Scientist: How does a binder cover a hydrophobic patch bordered by arginines, which needs nonpolar contact right beside charges that prefer water or an acidic partner? That is the problem at this site on the MPN domain of UPF0758 protein VS_0182 from Vibrio atlanticus.

The target sequence is ALTSPSHTKLYLSSILRDRQREAFYILFLDNQNRVIKDEVMFEGTIDAASVYPREVVKRALHHNAAALILAHNHPSGVAEPSQADRRITRRLTDALALVDIRILDHFVVGDGEVISFAERGWI

The starting minibinder, 63 residues long, is GAELERQIMAVYIRLANEYIDAAEEILARGRLSPDEAEREVQRVARRLMAQLNREIAELRARQ

Folding the sequences together gives this model.
């Protein structure tokens, strides 16, 4: 169960840290914040051209999600989020808000560090 | 009831698609800096959220 930020960070690191390419991962949650499904949504450089909000909305509605947690890795090992990461997160947040689905956090996974947007106050 | 909920969901989906389409069009222009494009996209998001609230209120008032 993903009952704490540190459990979520450990879980996401185990899935994402050693990947050779960037992957965009989503945890789909119900109204009690239980994970319904988690999956890799996109692979390749994460930016406006490779993250498709329409697909995220469709998948979230398909799973009947009430909330999402986003994650991706930086193969460089440096977890610090880029401006592009912040922009796409805002765009997804705004798209999902129009279908009444909350984005609770976005985690960026590096080699020994996982950064939370929520802990940074960006969500 | 169930008909109202279906109507509300249709509004959600239509406006989310409008937002996504508008954001893609703004980003595709290529003349705007990333910051300018982001400001324009955020302006669209605020407008469509306000429109969502109005349309939902109108649907509830007619039931």
């Amino acid at each position: 169960a993903l009952t704490s930020p540190s459990h979520t960070k450990l879980y996401l690191s185990s899935i994402l840290r050693d990947r050779q390419r960037e992957a965009f991962y989503i945890l789909f949650l119900d109204n009690q914040n239980r994970v319904i499904k988690d999956e890799v949504m996109f692979e390749g450089t994460i930016d406006a051209a490779s993250v498709y909000p329409r697909e995220v909305v469709k998948r979230a509605l398909h799973h009947n999600a009430a909330a999402l947690i986003l994650a991706h890795n930086h193969p460089s090992g440096v977890a610090e989020p880029s401006q592009a990461d912040r922009r796409i997160t805002r765009r997804l947040t705004d798209a999902l808000a129009l279908v009444d689905i909350r984005i609770l956090d976005h985690f960026v996974v590096g080699d020994g560090e996982v950064i939370s947007f929520a802990e940074r106050g960006w969500i | 009831g169930a008909e109202l909920e279906r109507q509300i969901m249709a509004v959600y989906i239509r406006l989310a698609n409008e937002y996504i389409d508008a954001a893609e069009e703004i980003l595709a222009r290529g003349r705007l800096s990333p910051d300018e494009a982001e400001r324009e996209v955020q302006r669209v998001a605020r407008r469509l959220m306000a429109q969502l609230n109005r349309e939902i209120a109108e649907l509830r008032a007619r039931q």

Colleague: Every structure and outcome here reflects a computed view of the interface, not a laboratory measurement. The binder's first helix runs past the target's Leu61, Pro53 and Arg54, its second passes Arg87 and Arg90, and both meet the target's Leu98. Each variant is compared with the template, the best design so far.

Scientist: What does P34E do, in the second helix?

Colleague: Computed binding stays about level, so the template stands. The binder's Pro34 only grazes the target's Arg87, whereas Glu34 forms a salt bridge with it. Water may compete well enough to cancel the benefit.

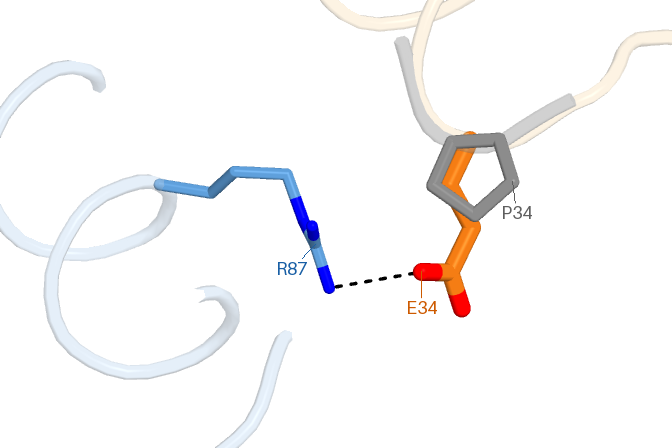
P34E beside the target's Arg87, with the old side chain gray, the new one orange and target residues blue. Dashes in these pictures mark polar contacts in a single prediction; the text goes by what most predictions agree on, which may be fewer bonds.

Scientist: And I20Y/L27D, both in the first helix?

Colleague: That variant underperforms badly in silico. Tyr20 keeps the isoleucine's contacts with the target's Pro53 and Arg54 and adds Val57, while Asp27 turns packing against the target's Arg91 into a salt bridge. The binder's Ile13 leaves the target's Leu61. The ring may be too bulky, but this pair alone cannot assign blame.

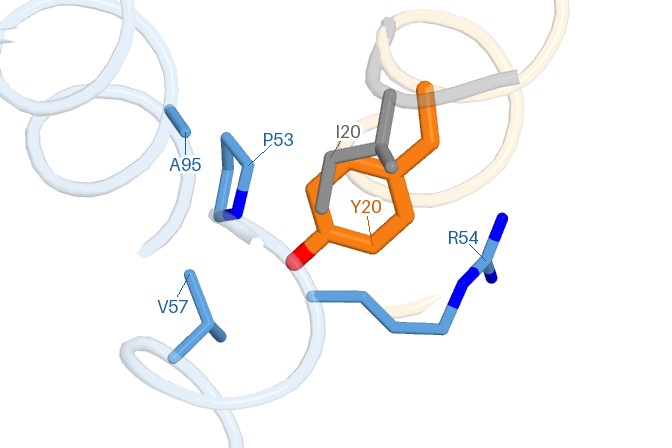
I20Y with the target's Pro53, Arg54, Val57 and Ala95.

Scientist: What about a positive charge on each helix, L27K/L52R?

Colleague: It is expected to be a much weaker binder. Lys27 gives up the target's Arg91 and merely brushes its Ala48, perhaps through charge repulsion. Arg52 still lies against the target's Leu98 and hydrogen-bonds to the backbone there and at Ala97. However, the binder's Glu24 and Leu48 lose the target's Arg54 and Leu98, respectively. Either substitution could be responsible.

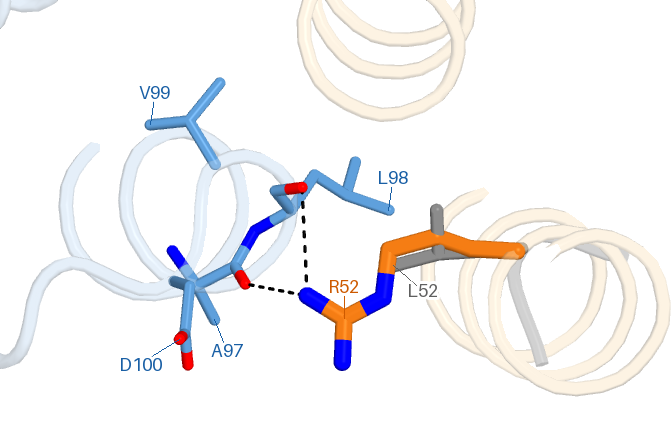
L52R with the target's Ala97, Leu98, Val99 and Asp100.

Scientist: How does E38D, a shorter acid in the second helix, fare?

Colleague: Computed binding goes up, and this becomes the template. Glu38 rests against the target's Arg87. Asp38 keeps that contact and adds salt bridges to the target's Arg90 and Arg91, although the binder's Ile13 slips off Leu61 opposite. Since the charge is unchanged, the gain probably comes from placing the carboxylate better among the arginines.

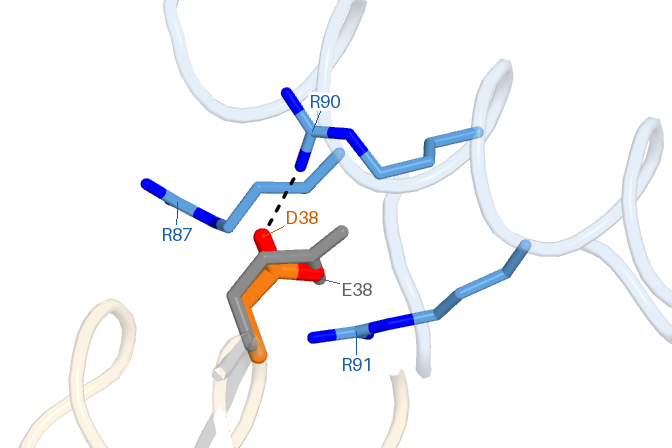
E38D with the target's Arg87, Arg90 and Arg91.

Scientist: What if glutamate returns, in D38E/M49Q?

Colleague: The variant underperforms in silico, so Asp38 stays. Glu38 touches the target's Arg87 and pairs with Arg90, but misses Arg91. Farther along that helix, Gln49 hardly reaches the target's Ala97 and Leu98, which Met49 covers. Both losses plausibly matter, and the return of the binder's Ile13 contact does not offset them.

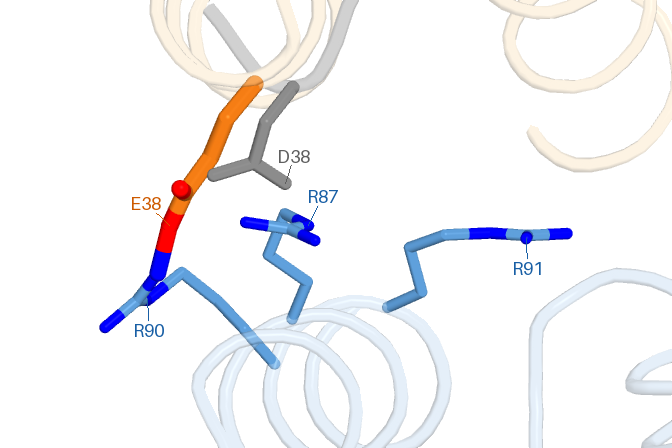
D38E with the target's Arg87, Arg90 and Arg91.

Scientist: What happens with an aromatic on each helix, L27W/D35Y?

Colleague: Computed binding drops sharply. In the template, Leu27 leans on the target's Arg91 and Asp35 pairs with the target's Arg87. The variant cannot be placed reliably, so added bulk and lost charge are only candidate explanations.

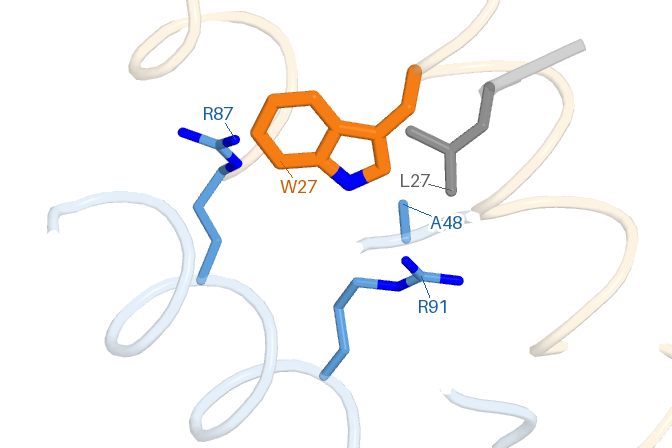
L27W with the target's Ala48, Arg87 and Arg91.

Scientist: And L15V/D35W?

Colleague: A far weaker binder is expected, again with no dependable bound arrangement. Leu15, in the first helix, only skims the target's Leu98, but valine is less suited to helices. Trp35 removes the acid facing the target's Arg87. That loss is shared with the previous variant, which is suggestive, though neither isolates it.

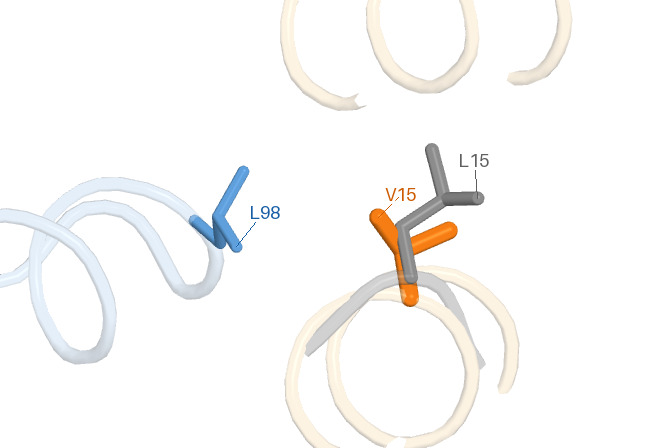
L15V beside the target's Leu98.

Scientist: N17Q lengthens an amide in the first helix. What follows?

Colleague: It underperforms by a wide margin in silico. Both Asn17 and Gln17 hydrogen-bond to the target's Arg54, and the difference appears elsewhere, as the binder's Leu48 parts from the target's Leu98. The contacts do not explain so large a fall.

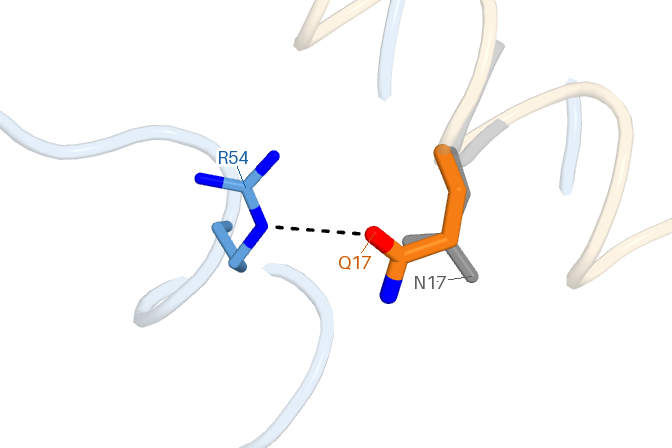
N17Q beside the target's Arg54.

Scientist: What comes of Y19E/L52A?

Colleague: Computed binding goes down steeply. The template's Tyr19 lies across the target's Asp94, Ala95 and Leu98, and Leu52 meets that same leucine from the binder's other helix. The variant's placement is uncertain. Glutamate presumably sacrifices nonpolar cover and brings a like charge near Asp94, though the alanine's share cannot be separated here.

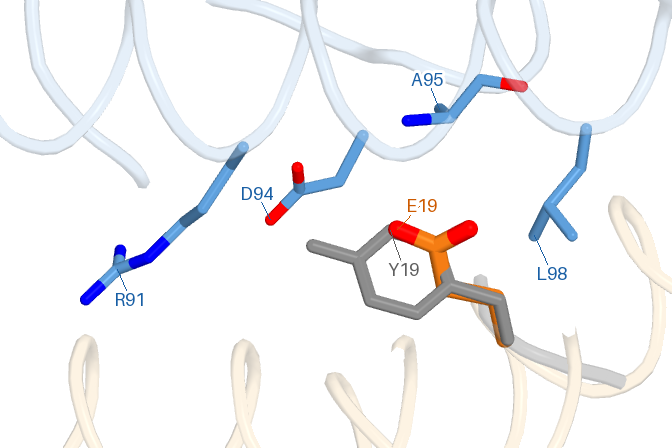
Y19E, laid onto the template's pose, with the target's Arg91, Asp94, Ala95 and Leu98.

Scientist: And D38V by itself?

Colleague: This is expected to be a much weaker binder. No trustworthy pose emerges, but valine cannot make Asp38's salt bridges to the target's Arg90 and Arg91. The likely lesson is that this position needs a well-placed acid.

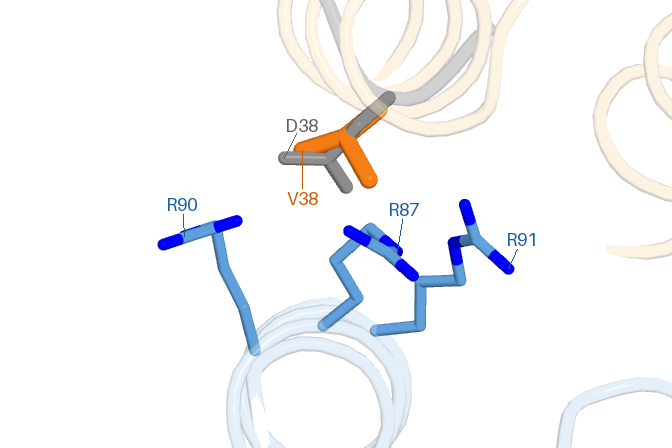
D38V, laid onto the template's pose, with the target's Arg87, Arg90 and Arg91.

Scientist: What does L27D do alone?

Colleague: It roughly matches the template in silico and is not kept. Asp27 exchanges packing for a salt bridge with the target's Arg91. The binder's Ile13, Tyr19 and Asp38 gain interactions with the target's Leu61, Asp94 and Arg87, respectively, while its Gln42 leaves the target's Arg90. This tolerance points toward tyrosine as the trouble in I20Y/L27D, although that template differs.

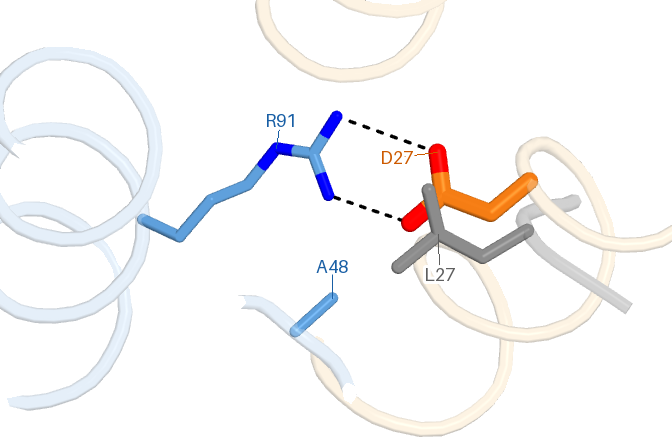
L27D with the target's Ala48 and Arg91.

Scientist: Suppose it has a partner in the same helix, Y12R/L27D?

Colleague: That outperforms the template by a large margin in silico, and both substitutions carry forward. Like tyrosine, Arg12 lies along the target's loop residues Val99 and Asp100, but it also contacts Leu98 and hydrogen-bonds to its backbone. Asp27 again pairs with the target's Arg91, which now also touches the binder's Tyr19 and Val41 and no longer bridges to its Asp38. The binder's Ile13 regains contact, while its Gln42 and Leu48 lose theirs. Since L27D alone changes little, Y12R appears decisive, at least alongside Asp27. A flexible polar chain may suit this loop edge better than a ring.

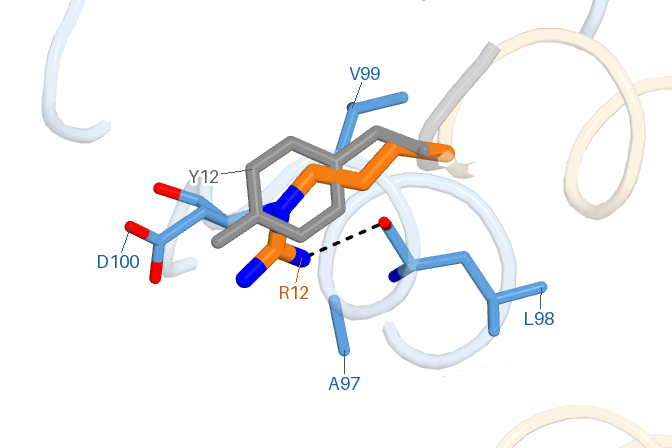
Y12R with the target's Ala97, Leu98, Val99 and Asp100.

Scientist: What is the effect of L52A on this template?

Colleague: Computed binding hardly moves, and Leu52 stays. Alanine makes only glancing contact with the target's Leu98, and the binder's Arg12 loses both its packing and its hydrogen bond there. Those contacts seem dispensable, which casts more suspicion on glutamate in Y19E/L52A.

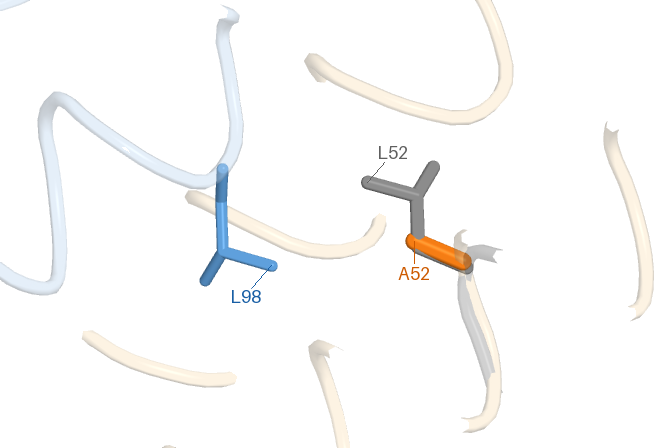
L52A beside the target's Leu98.

Scientist: And removing the charge with R12Q?

Colleague: It is expected to bind about as well, so the template keeps Arg12. Gln12 contacts only the target's Val99. Elsewhere, the binder's Met9, Tyr19 and Asp38 pick up interactions with the target's Leu61, Asp94 and Arg91, respectively, and Asp38 comes off the target's Arg87. The earlier gain may therefore owe more to replacing tyrosine than to arginine's charge or hydrogen bond.

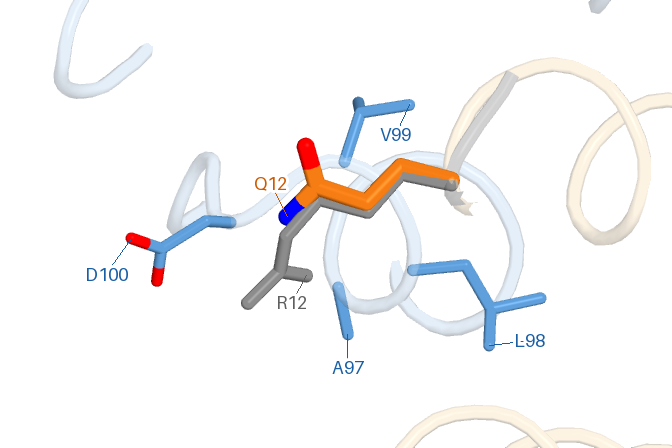
R12Q with the target's Ala97, Leu98, Val99 and Asp100.

Scientist: How about I20Q/M49F?

Colleague: In silico it is about even, leaving the template unchanged. Gln20 holds the target's Pro53 and Arg54 but not Ala95, while Phe49 covers the target's Ala97 and Leu98 and extends to Asp94. The binder's Arg12 adds a hydrogen bond to the Ala97 backbone, while its Tyr19 and Leu52 lose the target's Arg91 and Leu98, respectively. Both substitutions may be harmless, or their effects may cancel.

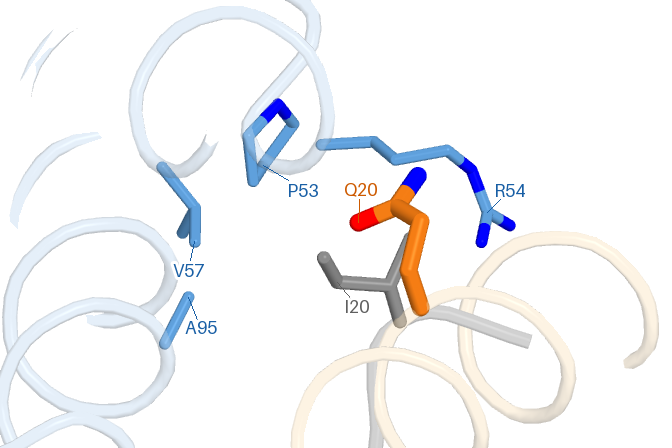
I20Q with the target's Pro53, Arg54, Val57 and Ala95.

Scientist: What does I13L change in the first helix?

Colleague: Computed binding is essentially the same, and Ile13 remains. Isoleucine sits against the target's Leu61, whereas leucine only brushes it and Val99. The binder's Gln42 also regains the target's Arg90. Close packing at Leu61 seems to contribute little.

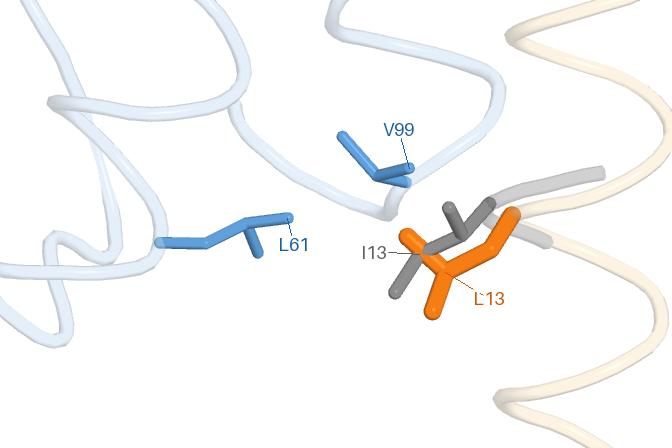
I13L with the target's Leu61 and Val99.

Scientist: Which design is best overall?

Colleague: The one carrying Y12R/L27D/E38D. It is expected to be a far stronger binder than the start, and its interface is predicted with confidence.

Its sequence is GAELERQIMAVRIRLANEYIDAAEEIDARGRLSPDEADREVQRVARRLMAQLNREIAELRARQ

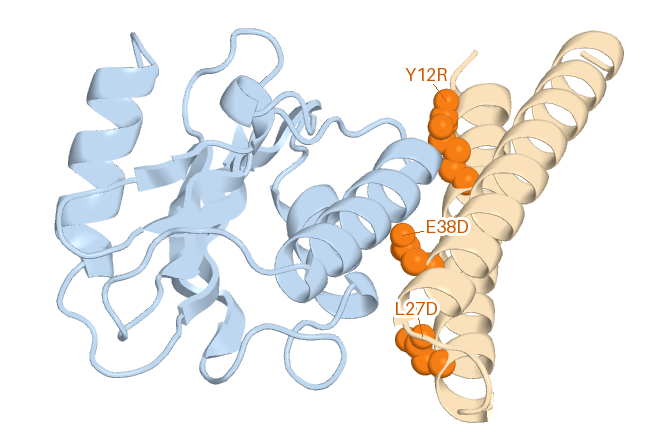
The final complex, with the target pale blue, the binder pale orange and the side chains of Y12R/L27D/E38D as orange spheres.

Scientist: So what does this target want from a binder?

Colleague: The predictions favor a nonpolar center with acids facing the arginines. The binder's Ala16, Tyr19, Met49 and Leu52 surround the target's Leu98, and its Ile20 covers the target's Pro53 and Ala95. Binder residues Asp21 and Glu24 pair with the target's Arg54, while Asp27, Asp35 and Asp38 meet the target's Arg91, Arg87 and Arg90, respectively.

On the binder, the clearest preferences are aspartate at 38, asparagine over glutamine at 17, and arginine or glutamine over tyrosine at 12. Positions 13, 34 and 52 allow some latitude. The predictions disfavor valine at 38 and, less certainly because the substitutions come in pairs, glutamate at 19, aromatics at 20, 27 or 35, and lysine at 27. An extra salt bridge need not raise computed binding, so an acid's placement appears to matter as much as its charge.